A tyrosine on a loop of the DUF3224 domain-containing protein marks this binding site, alongside strands that offer valine, leucine and aromatic side chains. Here we rank a series of nanobody variants against that surface, comparing each with the parent sequence, the best design so far. All structures and binding effects come from computation, with no measurement behind them.

Target: MHAKSTFTVADYTPTENPGQVGDLPMIDTAASAGLAYLTKTFTGELSGRSVTWFLGALNQQTGAGSYVALEAISGEICGRSGTFNVVHGASTHGADRTDEHFRIVPDSGTGELVGISGTGTLSIDPDGTHHFDLDYRLPD

Starting nanobody: QLQLVESGGGLVQAGGSLRLSCTASGSTYFMGWFRQGPGKEREFVAVINVRDGNTYYVDSVKGRFTISRDNAKNTLYLQMNSLKSEDTAVYYCAADSQRLNFLFFWGKGTRVTVSS

Backbone model:
Amino acid sequence: MHAKSTFTVADYTPTENPGQVGDLPMIDTAASAGLAYLTKTFTGELSGRSVTWFLGALNQQTGAGSYVALEAISGEICGRSGTFNVVHGASTHGADRTDEHFRIVPDSGTGELVGISGTGTLSIDPDGTHHFDLDYRLPD
Amino acid sequence: QLQLVESGGGLVQAGGSLRLSCTASGSTYFMGWFRQGPGKEREFVAVINVRDGNTYYVDSVKGRFTISRDNAKNTLYLQMNSLKSEDTAVYYCAADSQRLNFLFFWGKGTRVTVSS
């Protein structure tokens, strides 16, 4: 089953001390690390909202880096309502998007989405439109 | 590669005002300001979504600092009012990587010194 959607981002909130994790000793690398959370609003075959936690690191000189994200989504997929988590991430060498992974978190579904599983993609059009597309399964 | 150039730092008396500027050389989705005080870690100050104008501030600067953007000049501003000695820091303009949509790029910074 496929669900195509677009999204906008709001409430982008970096941690007050990016790269600092609580009271843990910092380790300096060639890539600057950061933590943030944000909200998304989805429109399309997935409609609803999410809260997303981002963790990433990027080398400012080269533009190379990686991120991982965990999202909690509340909404409807093709008329079925519930909640679920996704995990995703990617890398860049400056001008590309590689090492992409996107997974619906196992057994994270509630309501009409109990048993949801699958993968997805994130992409950005040349005009800046963000796409969030699911390739999912539901139990019989 | 995205280029960020800050300006407007300087020495100012407590209670005074400064306006920081940052010019970006490319398209962004978020822009913001971070700062690093003497002997302190870098901390978040403010962010703007350049597409819808929504802003967010760390609590310690709310009501005193205003982030804004001039779309025609592709320039980000931070208006800092009612400055305190604890606002003394190097201020960094920040922008997202459009590949990862995370605030990863920083400029070289501009120094603000607030004398008591």

Numbering runs sequentially along each chain, without an antibody scheme, making that target tyrosine Y12. Every swap is in the binder.

Round 1. Is the R99Q variant predicted to be the better binder here?

Prediction: No, comparable. Glutamine still rests against target T92 and A95 and keeps the backbone hydrogen bond to R97. Arginine's bond to the A95 backbone disappears, apparently at little cost. The parent sequence stays.

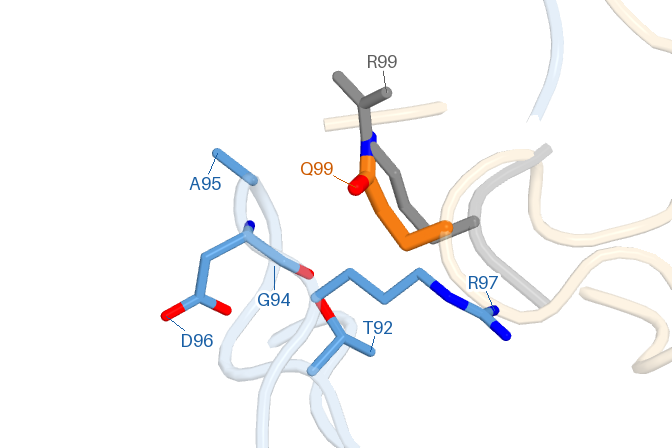
R99Q beside target T92, A95 and R97, with the old side chain gray, the new one orange and target residues blue. The close-ups each come from a single predicted structure, whose polar contacts are dashed; the description keeps to bonds found in a majority of the models.

Round 2. Suppose someone swaps in N101P+F104S. Is that an upgrade for binding?

Prediction: No, a downgrade. In the parent, binder N101 hydrogen-bonds to target H130, and the F104 backbone to target Q60. The variant cannot be placed reliably, so its contacts cannot tell us which swap hurts.

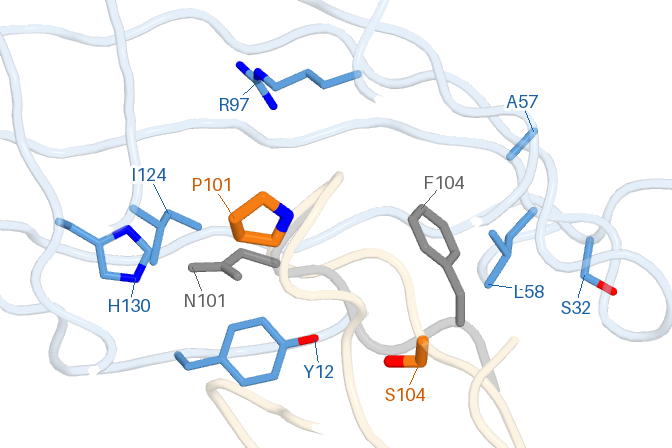
N101P+F104S near target A57, L58, I124 and H130.

Round 3. Should we worry that N101P alone might wreck binding?

Prediction: No, it seems to leave binding alone. Proline gives up the hydrogen bond to target H130 but nestles against H130 and I124, perhaps a fair exchange. That casts suspicion on F104S in the previous round. Proline is not carried forward.

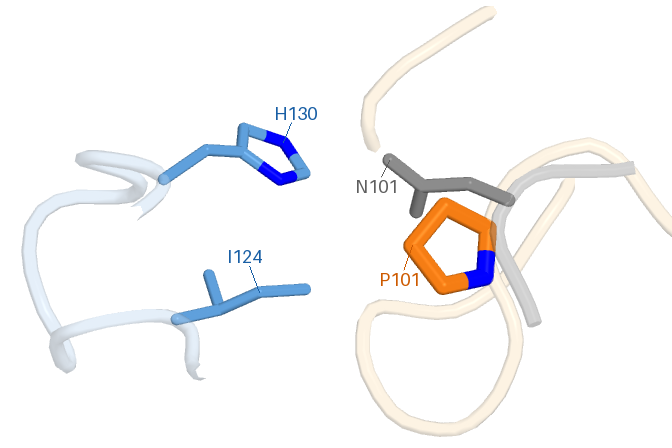
N101P with target I124 and H130.

Round 4. Does L103Y+F104S strengthen, weaken or preserve binding?

Prediction: It weakens it greatly, by this estimate. Binder L103 only grazes target Y12 in the parent, and the variant has no dependable pose. Both losing pairs include F104S, suggesting that the phenyl ring matters, though L103Y may add its own cost.

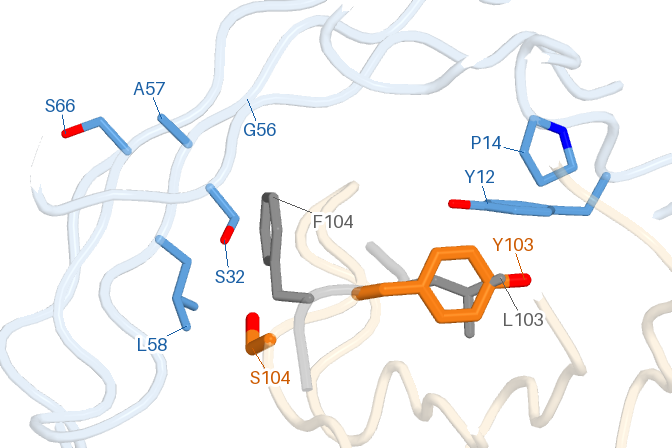
L103Y+F104S laid onto the parent's pose, near target Y12, P14 and L58.

Round 5. Imagine a binder differing from the parent only by Y29F+F104L. How does its affinity compare?

Prediction: Lower. Phenylalanine lacks the hydroxyl with which binder Y29 can bond to the backbone of target V9, and leucine removes the ring at 104. Either could matter, but the variant's placement is too uncertain to say.

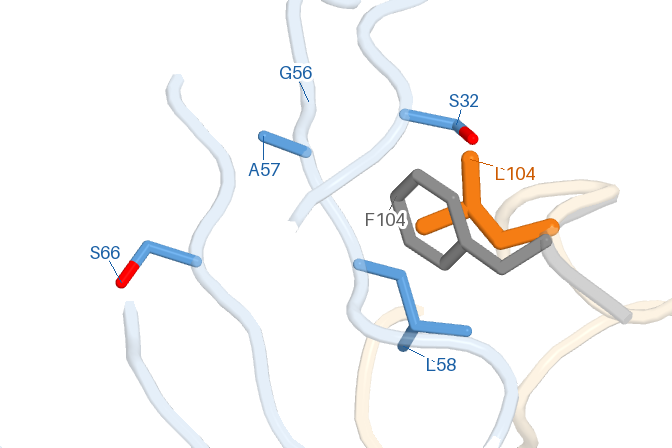
F104L among target G56, A57 and L58.

Round 6. Would the Y56R variant bind less well than the parent sequence?

Prediction: No, better. Tyrosine only brushes target Y12 and T13, whereas arginine lies against D11 and T13 and hydrogen-bonds to T13. A long, positive side chain plausibly suits the acidic D11. Although binder N101 loses its bond to target H130 in this model, Y56R joins the parent sequence.

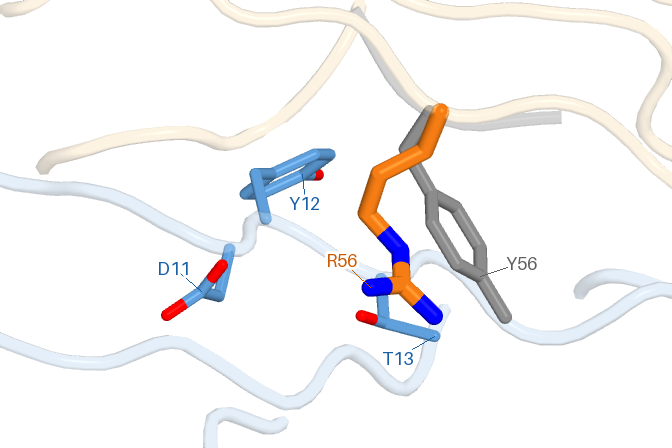
Y56R beside target D11, Y12 and T13.

Round 7. Is F30L+Q98Y+R99Q predicted to make a better binder?

Prediction: Yes, better. L30 keeps phenylalanine's contacts with target V9 and Y12. Where Q98 hardly reaches the target, Y98 leans on I124 and hydrogen-bonds to the G128 backbone. Q99 adds contact with target T92 and D96, while binder R56 gains a bond to the Y12 backbone. The new tyrosine is an appealing explanation, but it is not tested alone. All three swaps carry forward.

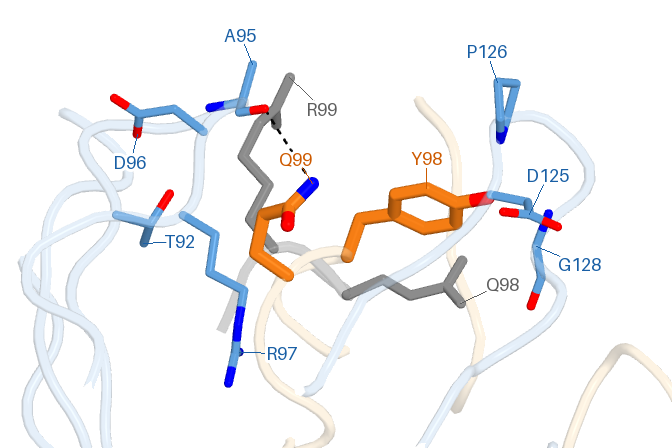
Q98Y+R99Q near target T92, D96, R97 and G128.

Round 8. Suppose we put tyrosine back with R56Y. Is that an upgrade?

Prediction: No, a large downgrade. Tyrosine still touches target D11 and T13, but the hydrogen bonds to T13 and the Y12 backbone vanish. This single swap suggests that covering the loop is not enough, and that arginine's hydrogen bonding or charge makes the difference.

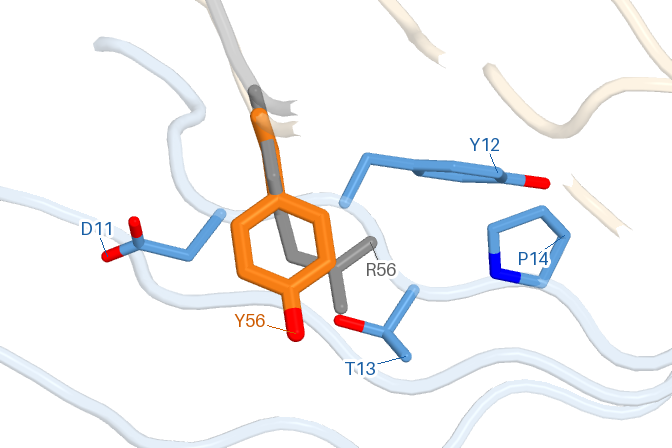
R56Y alongside target D11 through P14.

Round 9. Is there reason to fear that D52Q+Q99M+N101F spoils binding?

Prediction: Yes, binding is expected to worsen sharply. Q52 settles against target T8, and M99 keeps glutamine's contacts. F101 trades the bond to target H130, present again in this parent, for packing against R97, L122, I124 and H130. Meanwhile binder R56 loses its D11 contact and Y12 bond. The added bulk may shift the interface, though no single swap can be blamed.

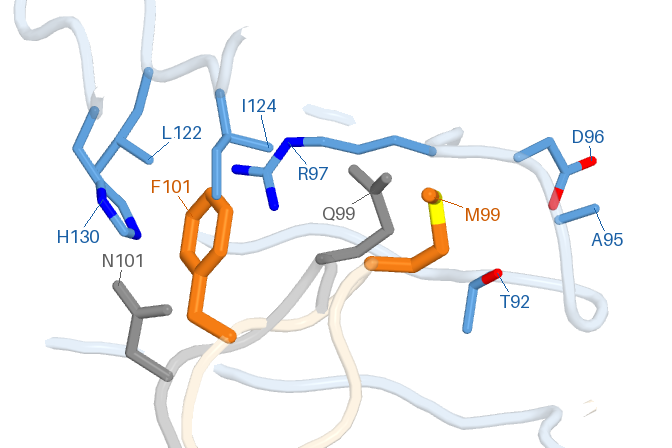
Q99M+N101F with target T92, R97, I124 and H130.

Round 10. What is the best estimate for L103R+F104Y: stronger, weaker or preserved binding?

Prediction: Much weaker. In this parent, L103 lies against target Y12 and bonds to it through its backbone, while F104 covers target F54, G56, A57 and L58. No trustworthy pose emerges for the variant. A charge and an extra hydroxyl may be poorly suited to these largely nonpolar contacts.

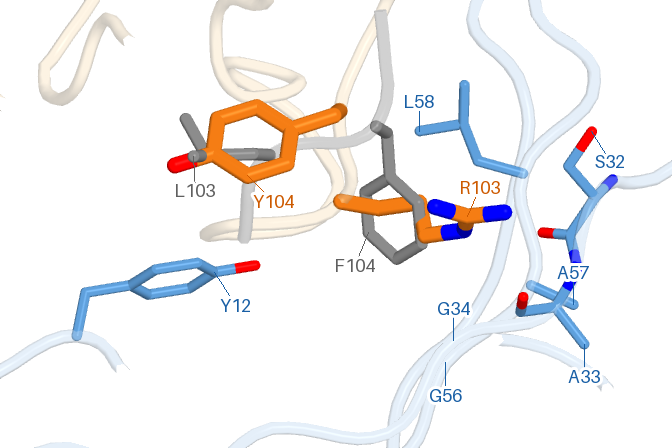
L103R+F104Y laid onto the parent's pose, near target Y12, G56 and L58.

Round 11. Picture the parent with only R51G+F102M+F105Y changed. How does affinity compare?

Prediction: It is lower. Glycine forfeits R51's bond to the target D127 backbone and its contact with G128. M102 still reaches target L35 and F54 but loses Y12, G34 and A36, suggesting that a flat ring fills this patch better. Y105 keeps the same neighbours as phenylalanine. The individual costs remain unresolved.

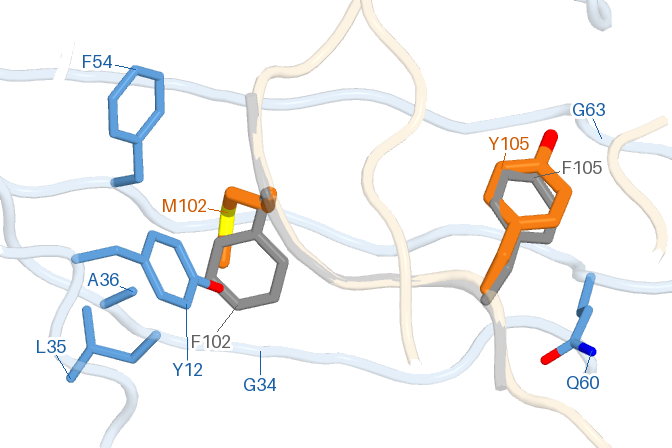
F102M+F105Y among target Y12, L35, F54 and Q60.

Round 12. Would Y29F+R56T+S97Y bind less well than the parent?

Prediction: Yes, far less well. Y97 reaches much further than serine, touching target L58, G63, T92 and G94 and bonding to the G94 backbone. But F29 loses the bond to target V9, and the short T56 loses arginine's bonds to Y12 and T13. Round 8 makes the missing arginine a likely contributor.

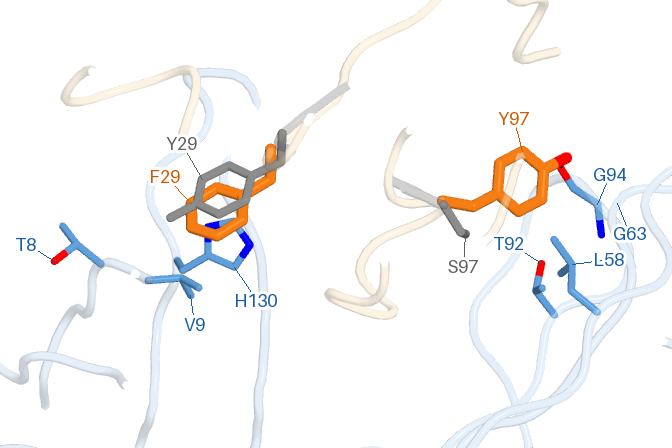
Y29F+S97Y near target V9, L58, G94 and H130.

Round 13. Is the Q99F+L100M variant predicted to be the better binder?

Prediction: Yes, better. M100 lies against target S66 and Y67, where leucine meets Y67 and T92. F99 gives up glutamine's packing and backbone bond, merely skimming target D96, R97 and I124. Flexible methionine may fit the strand more comfortably, but the contacts do not clearly explain the gain. Both swaps enter the parent sequence.

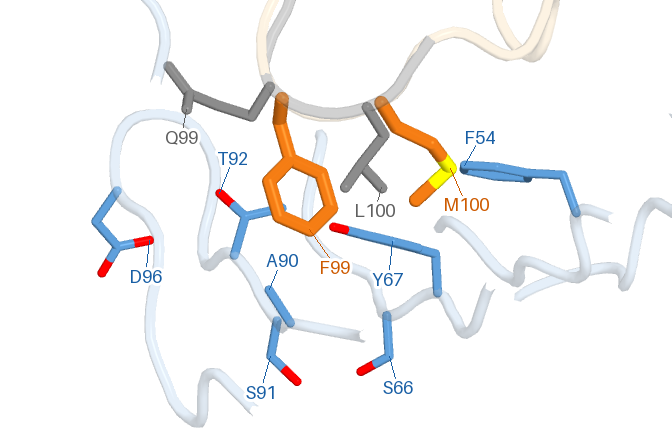
Q99F+L100M with target S66, Y67, T92 and D96.

Round 14. Suppose someone introduces Y29G+R56Y. Does binding get an upgrade?

Prediction: No, a steep downgrade. Glycine removes the side chain that sits against target V9 and H130, and tyrosine replaces the arginine bonded to T13. The variant's pose is uncertain, but the result agrees with the earlier cost of R56Y alone.

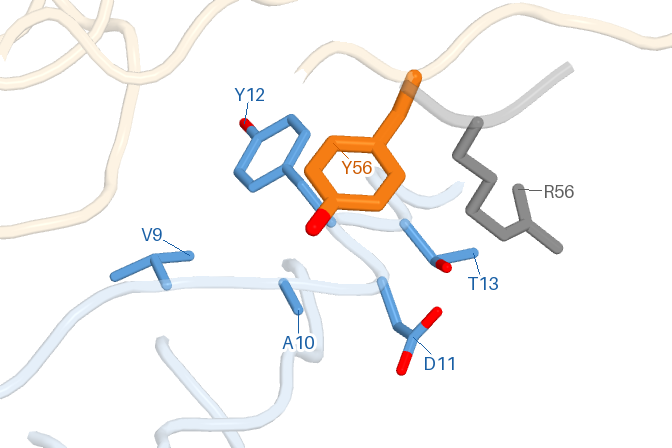
R56Y beside target V9 through T13.

Round 15. Should Y29W+F102Q make us nervous about binding?

Prediction: Yes, it is expected to be far worse. Tryptophan is bulkier than Y29 and lacks its hydroxyl, while glutamine puts a polar amide where F102 meets target Y12, L35 and F54. Both are plausible liabilities, though without a reliable pose this remains inference.

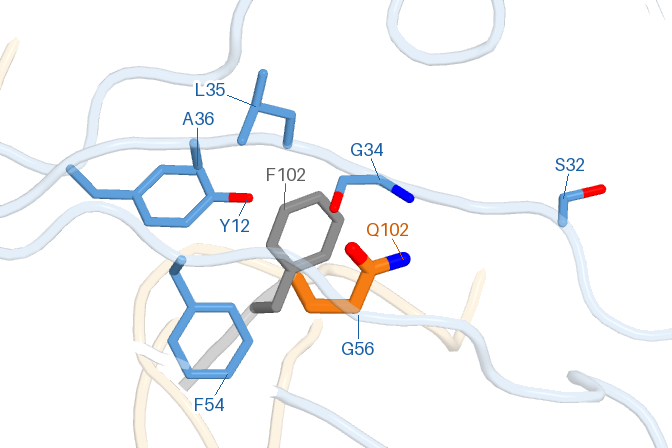
F102Q laid onto the parent's pose, among target Y12, L35, A36 and F54.

Round 16. Does L30V strengthen, weaken or preserve binding?

Prediction: It weakens it substantially, by this estimate. Leucine touches target V9 and Y12, while valine holds no lasting contact. Binder R51, N54 and F105 lose contacts too. Since phenylalanine also reaches V9 and Y12, the shorter, beta-branched valine probably lacks the necessary length.

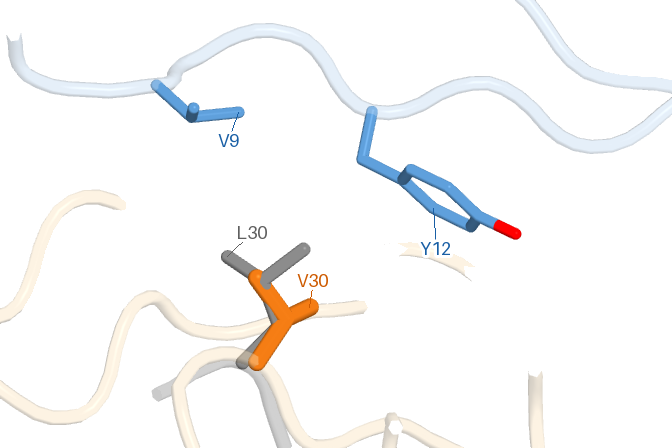
L30V with target V9 and Y12.

Round 17. Imagine F99S+F105Y as the only changes. Where does affinity stand?

Prediction: Below the parent's. S99 gains a hydrogen bond to the target G94 backbone and touches A95, while Y105 retains target L58, Q60 and G63. Other contacts shuffle, with binder L30 leaving V9 and M100 leaving S66. The cause is unclear, but a new hydrogen bond evidently does not guarantee a better design.

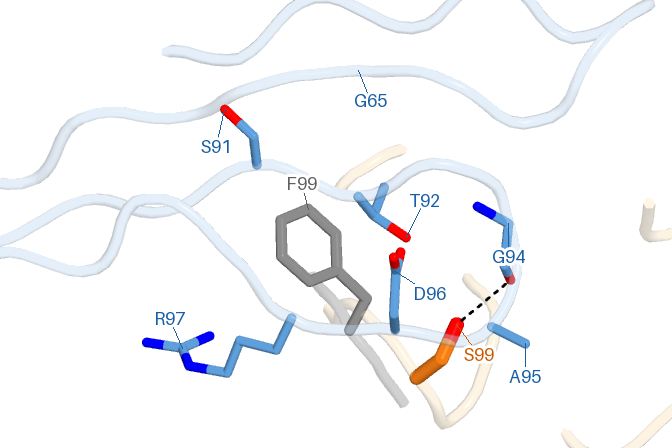
F99S near target G94, A95 and R97.

Round 18. Would R51N+N101P bind less well than the parent sequence?

Prediction: Yes, less well. N51 bonds to the backbone of target G128 instead of D127, and P101 touches H130 without a hydrogen bond. Binder L30 and N49 also lose their hold on target V9. N101P is neutral in an earlier parent, so R51N or the changed surroundings may be responsible.

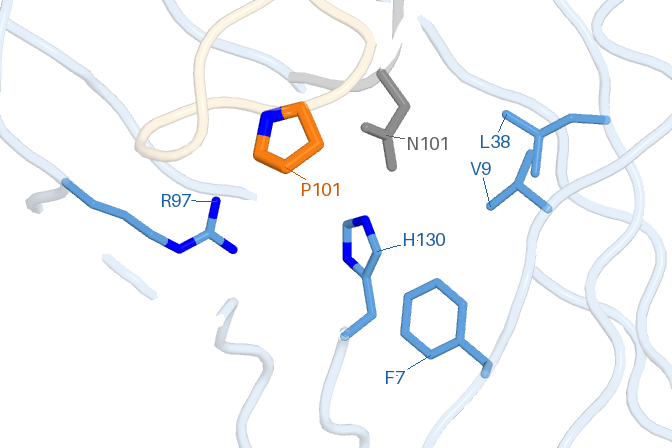
N101P among target F7, V9 and H130.

The best design overall is the parent from round 13, which differs from the start by F30L+Y56R+Q98Y+R99F+L100M. It is predicted to bind far better than the start, with moderate confidence in the modelled interface.

Final nanobody: QLQLVESGGGLVQAGGSLRLSCTASGSTYLMGWFRQGPGKEREFVAVINVRDGNTRYVDSVKGRFTISRDNAKNTLYLQMNSLKSEDTAVYYCAADSYFMNFLFFWGKGTRVTVSS

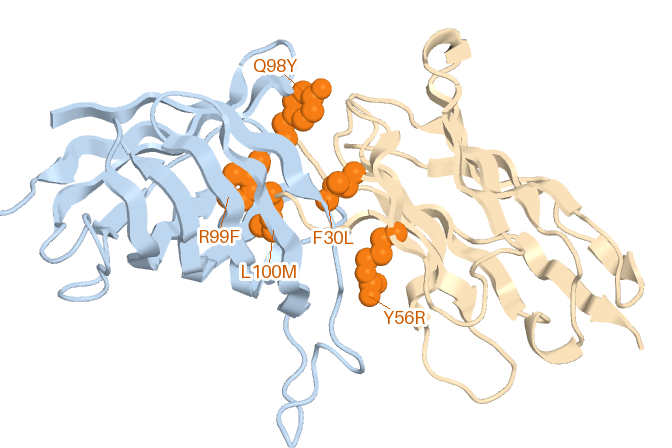
The whole final complex, with the target pale blue, the binder pale orange and side chains that differ from the start as orange spheres.

So what does this target want? The predictions most clearly favor arginine at binder position 56, hydrogen-bonding to the target's D11 to T13 loop, and a hydrophobic side chain at 30 long enough to reach V9 and Y12. Single swaps support both, and argue against tyrosine at 56 or valine at 30.

With less certainty, because the evidence comes from combined swaps, they favor keeping binder F102, L103, F104 and F105 nonpolar over target Y12, F54 and L58. Around that core they favor Y29 against target V9, R51 at D127, Y98 against I124, and M100 against S66 and Y67, paired with F99. Position 99 also accepts arginine or glutamine about equally in the starting design, where 101 tolerates proline. The changes to be wary of are those that make the core more polar, remove its rings, or give up the hydrogen bonds at 29 and 56, even in exchange for new contacts elsewhere.